# Mutating a nanobody against an Hpt domain

The target is an Hpt domain-containing protein from Desulfobacterales, and the sequence used may be just one domain of it. The site is a mostly helical surface, together with the target's nearby N-terminal segment.

Target sequence: MKQTITVKSKIKKFIPQFLENTKNDIELLKKSLQAKNYDEIHRNAHSMKGYAKPFGFGYLGELAAQLQQAAKDQAFEDAESLIEELDEYYDNIEIVYS

Starting nanobody (VHH): EVQLVESGGGLVQPGGSLRLSCVGSGRNVNFGNMGWYRQAPGQEPEFLARILLTGSTRYADSVKGRFTISRDLAKSTVYLQMDYLKPEDTAVYYCNAYVLSEDRIAWGQGTQVTVSS

In silico complex, binder last:
């Protein structure tokens, strides 16, 4: 199901790079999970938490915050579920400019 | 602004069951993940359960096997089925949800659950 995100037109020119960076970070998270590299998951989740909300993608930021905690707890299944949610949400966003 | 309201709390005997409901109100309610927490007097808040958009669930070890989170997306409602209740489950129970349309977390006011020994 598509999820509509409204983004301010004044930052439209930054959105392609933001989306590319987000996709790359999600792919890195998948690899880090397979390697059980919780420190890398934690660092990547921390970075995503910081950059998502200013672009209007607060839910990505919320998932990243939860993933940061799952990594701290070394909770493999929780981290796996959260990364899957990030991936699914990313694949289903539609952007509307205001 | 979307509001969350819990209901279904009350007094129950040890070994009994309760079903909590948390209903979202407002226009165009669209939730991300949703969860349940509790807080007993003098204690830190405790995570209990979470359900993701994908439907994946997570439970705290203290309630796994006894509590079940579920939702009805059409009714903007999340539920917590609580079985085999114990006196240590006595607390105020809170729901939360990420409100996608408002880009924020919303919390309910809480509902009291008391398990009398």
């Amino acid at each position: 199901m598509k999820q509509t995100i409204t983004v301010k037109s004044k930052i439209k020119k930054f959105i392609p790079q933001f989306l590319e960076n987000t996709k790359n970070d999600i792919e890195l998270l998948k690899k880090s999970l397979q390697a059980k590299n919780y420190d890398e998951i934690h660092r990547n989740a921390h970075s995503m938490k910081g950059y998502a909300k200013p672009f209007g993608f607060g839910y990505l930021g919320e998932l990243a915050a939860q993933l940061q905690q799952a990594a701290k707890d070394q909770a493999f299944e929780d981290a796996e579920s959260l990364i899957e949610e990030l991936d699914e949400y990313y694949d289903n966003i539609e952007i509307v400019y205001s | 602004e979307v509001q969350l309201v819990e209901s279904g709390g009350g007094l129950v005997q040890p070994g009994g069951s309760l079903r909590l409901s948390c209903v979202g109100s407002g226009r165009n309610v669209n939730f991300g993940n949703m969860g349940w927490y509790r807080q007993a007097p003098g204690q830190e808040p405790e995570f209990l359960a979470r359900i993701l958009l994908t439907g994946s669930t997570r439970y705290a070890d203290s309630v796994k096997g006894r509590f079940t989170i579920s939702r009805d997306l059409a009714k903007s409602t999340v539920y917590l089925q609580m079985d085999y209740l114990k006196p240590e489950d006595t607390a105020v129970y809170y729901c939360n949800a990420y409100v996608l349309s408002e880009d924020r977390i919303a919390w309910g006011q809480g509902t009291q659950v008391t398990v009398s020994s």

Nothing here has been tested at the bench: all structures and effects on binding are computed. Each variant is made from the best design so far, called the template, and compared with it. Numbering runs sequentially along each chain, not by an antibody scheme. Residues belong to the nanobody unless marked as the target's.

## T to S at position 54

T54, in CDR2, hydrogen-bonds to target E85 and rests against target E85 and E88. The mutation is predicted to leave binding about as it is. Serine keeps the hydrogen bonds but loses the packing, so threonine's methyl group seems to add little. The template keeps T54.

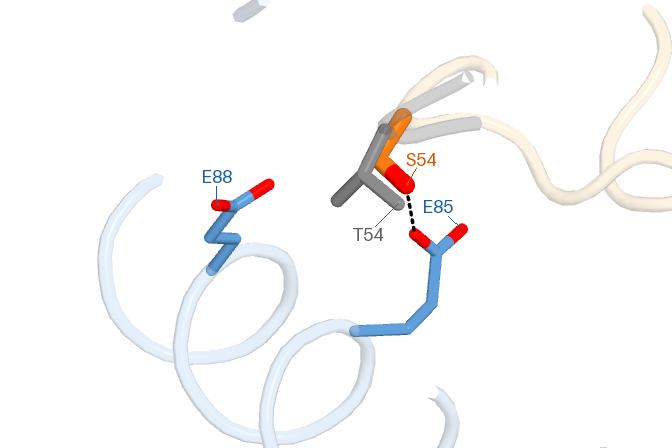
T to S at position 54 beside target E85 and E88, with the old side chain gray, the new one orange and target residues blue. Each close-up shows one of several predicted models, with close polar atoms joined by dashes; some don't hold up in repeat predictions, and the text doesn't count them.

## L to P at 52, R to P at 58, L to F at 100

In CDR2, L52 lies against target S81, L82 and E85, and R58 forms a salt bridge with target D78. In CDR3, L100 touches target Y59.

This variant should bind far less tightly than the template, and the model cannot place it reliably. Prolines may distort CDR2 while removing the salt bridge, though the three mutations cannot be separated.

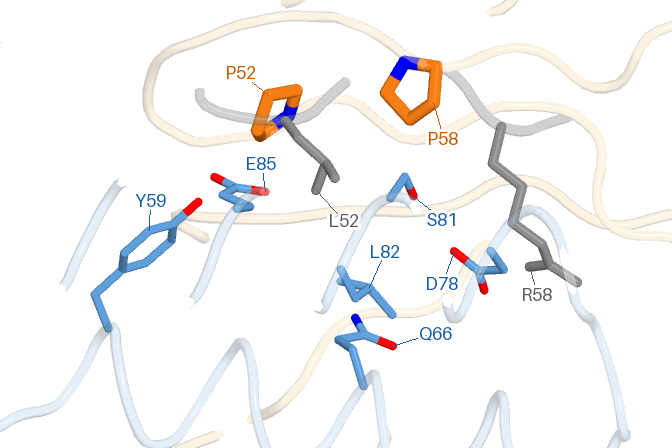
L to P at 52 and R to P at 58, with target D78, S81, L82 and E85.

## N to L at position 33

N33, in CDR1, contacts target Y59 through packing and a backbone hydrogen bond, and also hydrogen-bonds to target Q66. In this variant, the predicted bond with the target is stronger, and it becomes the template.

Leucine keeps the Y59 contacts, R50 takes over the bond to target Q66, and N30 loses one to target Q3. A nonpolar side chain probably suits the neighboring aromatic ring and costs less to shield from water.

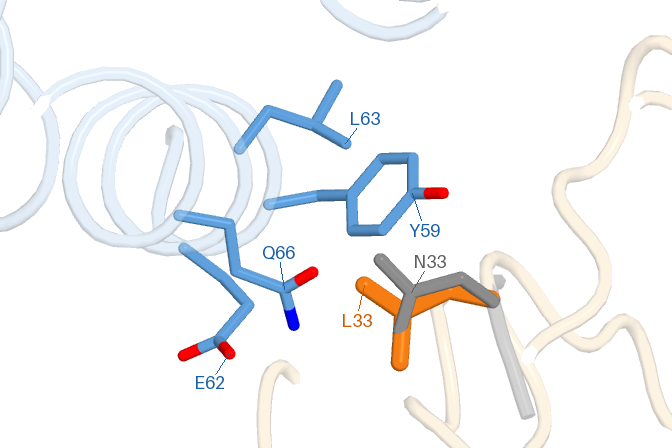
N to L at position 33, with target Y59, E62, L63 and Q66.

## L to H at 52, Y to I at 98

L52 sits on the target helix bearing L82. Y98, in CDR3, covers target G58, Y59 and E62 and hydrogen-bonds to the backbone there.

The pair sharply weakens predicted affinity, leaving no dependable pose. Histidine may be too polar beside target L82, or isoleucine a poor substitute for a flat ring.

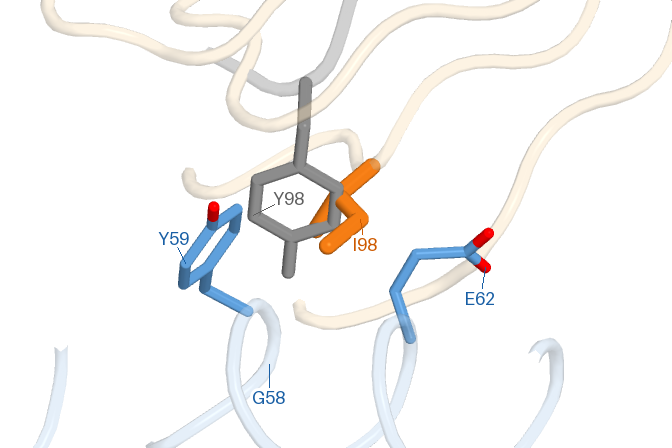
Y to I at position 98, with target G58, Y59 and E62.

## L to N at 33, L to V at 53 and 100

L33 and L100 both meet target Y59, and L100 also reaches target Q3. L53, in CDR2, touches target E85 and bonds to it through the backbone.

What these mutations do to predicted binding is weaken it greatly, and no convincing complex emerges. Restoring asparagine undoes the earlier gain, and the shorter valines may fail to reach their partners.

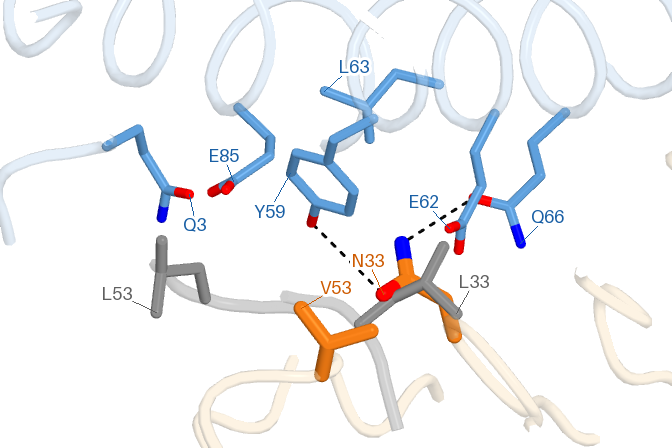
L to N at 33 and L to V at 53, with target Y59, Q66 and E85.

## L to G at 53, Y to F at 98, L to D at 100

L53 leans on target E85, while Y98 and L100 flank target Y59. This variant should bind much more weakly than the template.

Glycine keeps only the backbone bond, and F98 keeps its packing but loses its hydrogen bonds. D100 leaves target Y59, and L33 loses its backbone bond to that residue. Stripping away two leucines is a plausible cause, though no mutation is isolated.

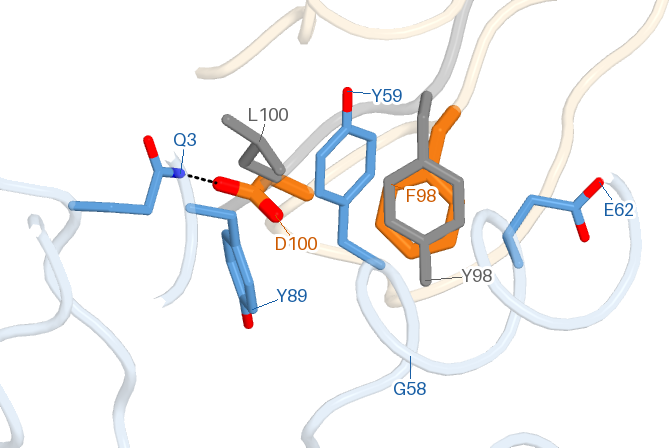
Y to F at 98 and L to D at 100, with target Q3, G58, Y59 and E62.

## R to Q at 50, L to Y at 53

R50, in CDR2, bonds to target Q66 and pairs with target D78, while L53 contacts target E85. In this variant, the modelled bond is about as strong as in the template, which stays unchanged.

Q50 keeps the Q66 bond but loses the salt bridge. Y53 reaches target M1 and E88, R58 gains a bond to target Q66, and L100 meets target M1. Gains and losses may cancel.

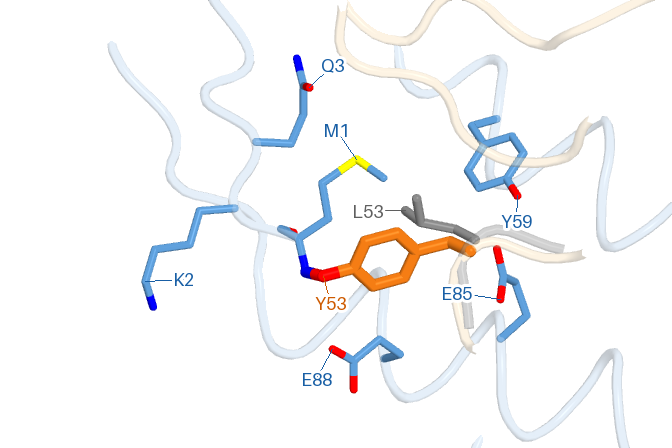
L to Y at position 53, with target M1, E85 and E88.

## D to T at position 103

D103, in CDR3, hydrogen-bonds to the backbone of target G58. This single mutation severely weakens predicted affinity, and the nanobody finds no trustworthy position.

A carboxylate accepts backbone hydrogen bonds well, and target K53 offers a positive charge nearby. Neutral, branched threonine probably cannot anchor the loop in the same way.

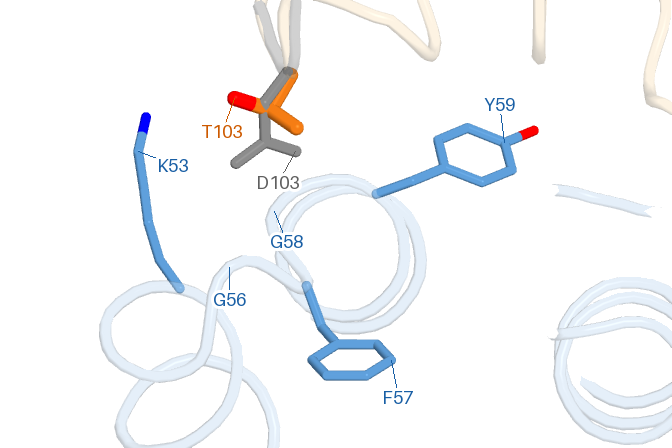
D to T at position 103, laid onto the earlier design's pose, with target K53, G58 and Y59.

## L to V at 53, S to V at 56, I to R at 105

L53 contacts target E85. S56, in CDR2, only grazes target S81 and E84, and I105, in CDR3, grazes target E62. The mutations are predicted to weaken binding.

The nanobody docks differently: R105 forms salt bridges with target D73 and D78, V53 leaves target E85, and V56 makes no lasting contact. The arginine may draw the nanobody toward another acidic patch, showing that new salt bridges need not mean a better design.

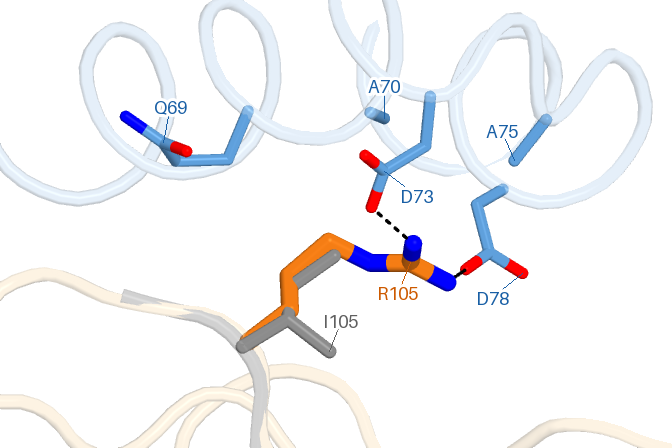
I to R at position 105, with the old binder laid onto the new pose, beside target D73 and D78.

## R to S at 50, R to H at 58

Both arginines pair with target D78, and R50 also bonds to target Q66. The variant should bind far less tightly, and its placement is uncertain.

Losing the R50 salt bridge was tolerated alongside Y53, when R58 remained. Removing both arginines probably leaves target D78 without a charged partner.

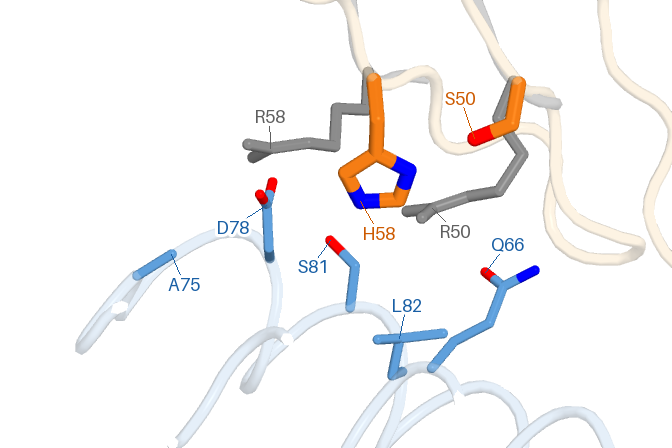
R to S at 50 and R to H at 58, with target Q66 and D78.

## G to R at 32, T to I at 54, I to L at 105

G32, in CDR1, brushes target Y59, T54 bonds to target E85, and I105 brushes target E62. Here the predicted bond is about as strong as the template's, and the mutations are not kept.

R32 lies against target Y59 and I54 against target E84, E85 and E88, while L105 has no stable contact. Hydrogen bonds lost at positions 33, 54 and 98 may offset the added packing.

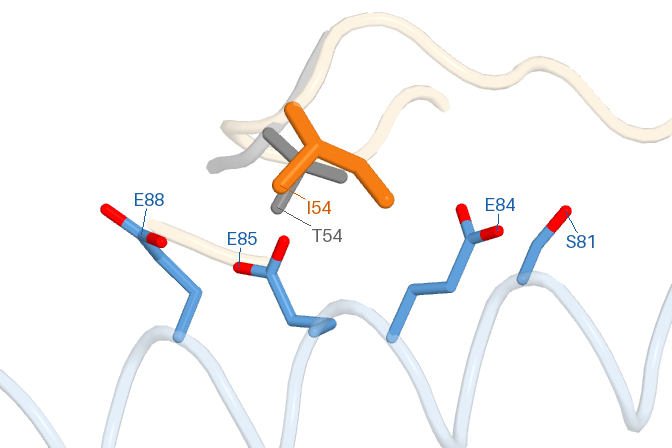
T to I at position 54, with target E84, E85 and E88.

## N to R at position 30

N30, in CDR1, makes only glancing contact with target Q3. The mutation leaves predicted affinity essentially as is, so the template stands.

Arginine hydrogen-bonds to target Q3 and the backbone of target K2. Such bonds at the interface edge may gain little over bonds to water.

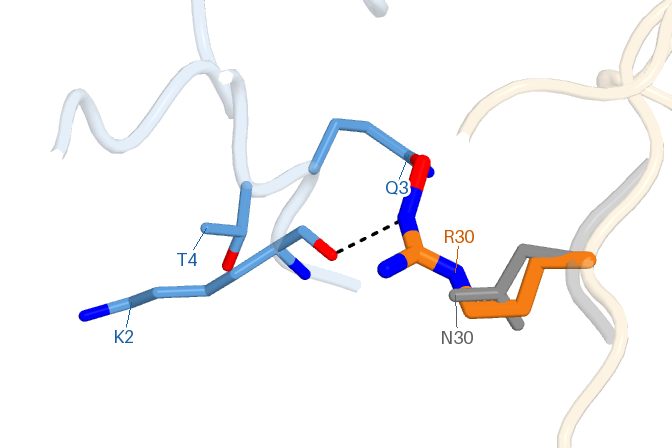
N to R at position 30, with target K2, Q3 and T4.

## N to R at 30, F to L at 31, Y to F at 98

N30 skims target Q3, its neighbor F31 has no consistent target contact, and Y98 covers target G58, Y59 and E62. What this set does to predicted binding is strengthen it, making it the template.

R30 bonds to target Q3 and the T4 backbone, L31 stays off the target, and F98 keeps the ring's packing without the hydroxyl's bonds. Since R30 alone was neutral, the gain presumably involves L31, F98 or the combination. The contacts do not settle which.

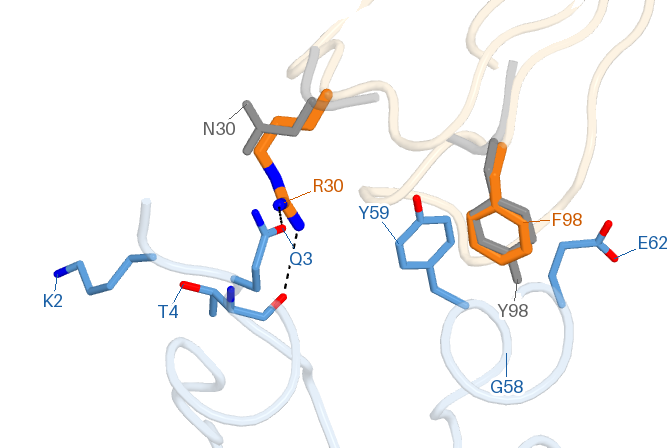
N to R at 30 and Y to F at 98, with target Q3, T4, G58, Y59 and E62.

## T to Y at 54, I to E at 105

T54 bonds to target E85 and touches target E88, while I105 now rests against target E62. This variant should bind more tightly, and both mutations enter the template.

Y54 keeps the backbone bond to target E85, spreads across target M1, E85, E88 and Y89, and hydrogen-bonds to the M1 backbone. L53 gains contacts with target M1, Q3 and Y59. E105 sits near the like-charged target E62, so the large ring is the likelier source of the gain, although it is not tested alone.

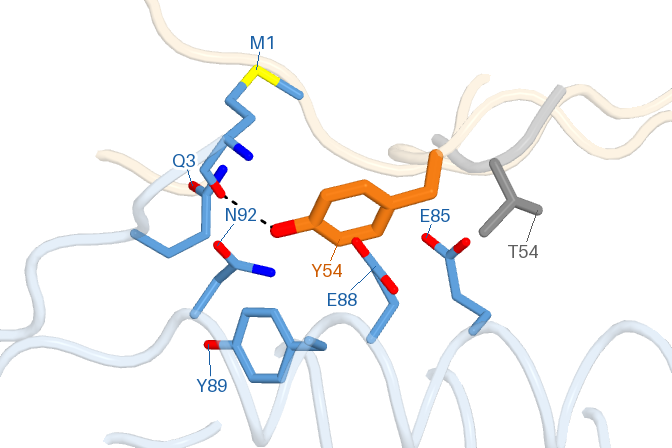
T to Y at position 54, with target M1, E85, E88 and Y89.

## L to Y at position 100

L100 rests against target Y59. With tyrosine, the computed bond with the target is far weaker than in the template.

Y100 touches both target Q3 and Y59, but L33 loses its backbone bond to target Y59 and S56 its bond to target S81. The bulkier ring probably nudges the nanobody out of register.

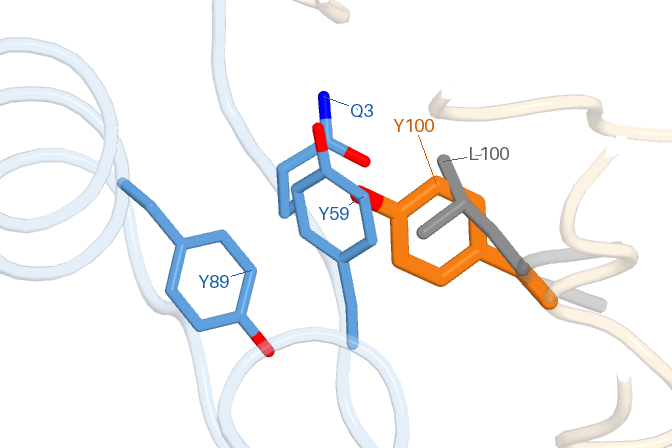
L to Y at position 100, with target Q3, Y59 and Y89.

## G to Y at 32, R to G at 50, L to P at 100

G32 and L100 border target Y59, and R50 engages target Q66 and D78. Together the mutations greatly weaken predicted affinity, and the model settles on no clear pose. Crowding at 32, lost polar contacts at 50 or a kinked CDR3 could each contribute.

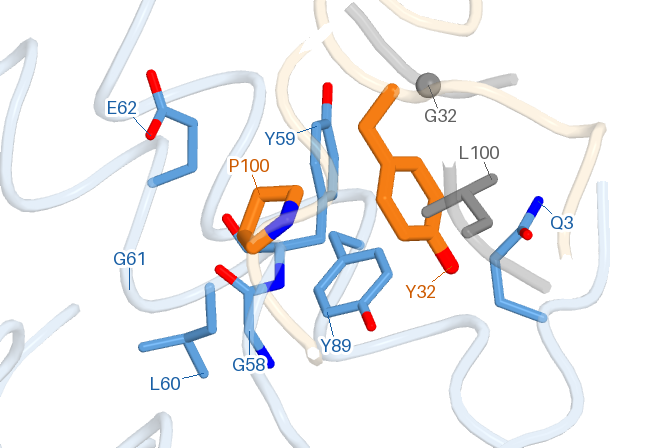
G to Y at 32 and L to P at 100, laid onto the earlier design's pose, with target G58, Y59 and E62.

## S to Y at 56, R to K at 58, F to L at 98

S56 hydrogen-bonds to target S81, R58 pairs with target D78, and F98 covers target G58, Y59 and E62. The mutations are expected to weaken binding drastically, with no reliable docking.

Tyrosine may not fit at 56, and lysine keeps arginine's charge but not its shape. As with isoleucine earlier, losing the ring at 98 accompanies a large drop, though neither variant isolates it.

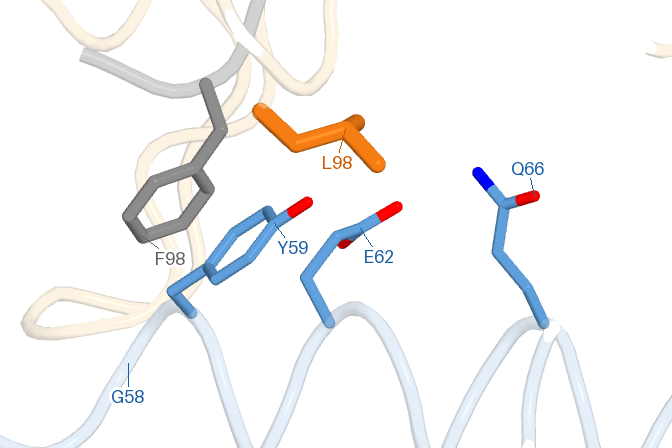
F to L at position 98, laid onto the earlier design's pose, with target G58, Y59 and E62.

## The resulting design

The best design carries N to R at 30, F to L at 31, N to L at 33, T to Y at 54, Y to F at 98 and I to E at 105. It is predicted to bind far better than the start, with a confidently modelled interface.

Final sequence: EVQLVESGGGLVQPGGSLRLSCVGSGRNVRLGLMGWYRQAPGQEPEFLARILLYGSTRYADSVKGRFTISRDLAKSTVYLQMDYLKPEDTAVYYCNAFVLSEDREAWGQGTQVTVSS

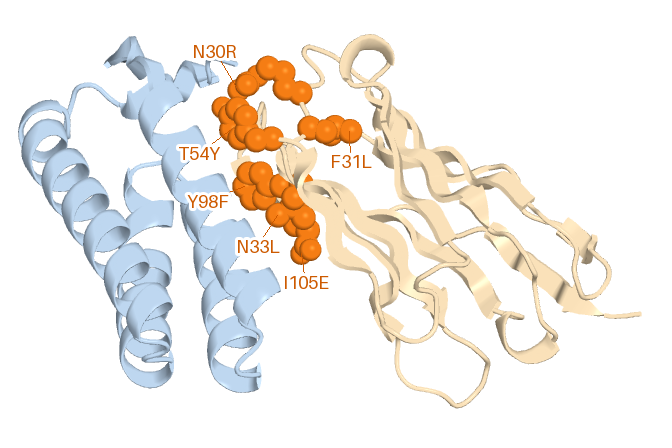
The whole final complex, with the target pale blue, the nanobody pale orange and side chains that differ from the start as orange spheres.

## What the predictions favor

Around target Y59, the predictions favor close nonpolar packing: leucine at 33 and 100, and an aromatic ring at 98. Along the helix bearing target L82 and E85, they favor keeping leucine at 52 and a sizeable side chain at 53, with tyrosine at 54 reaching target M1 and Y89.

Charged anchors flank this core. The arginines at 50 and 58 pair with target D78, and aspartate at 103 holds the target G58 backbone and, in the final design, forms a salt bridge with target K53. Extra hydrogen bonds from position 30 do little alone.

The clearest mutations to avoid are threonine at 103 and tyrosine at 100, each predicted to be very costly by itself. Combined mutations also argue, less directly, against prolines in the contact loops, small side chains at 53, nonaromatic residues at 98, arginine at 105 and the loss of both arginines facing target D78.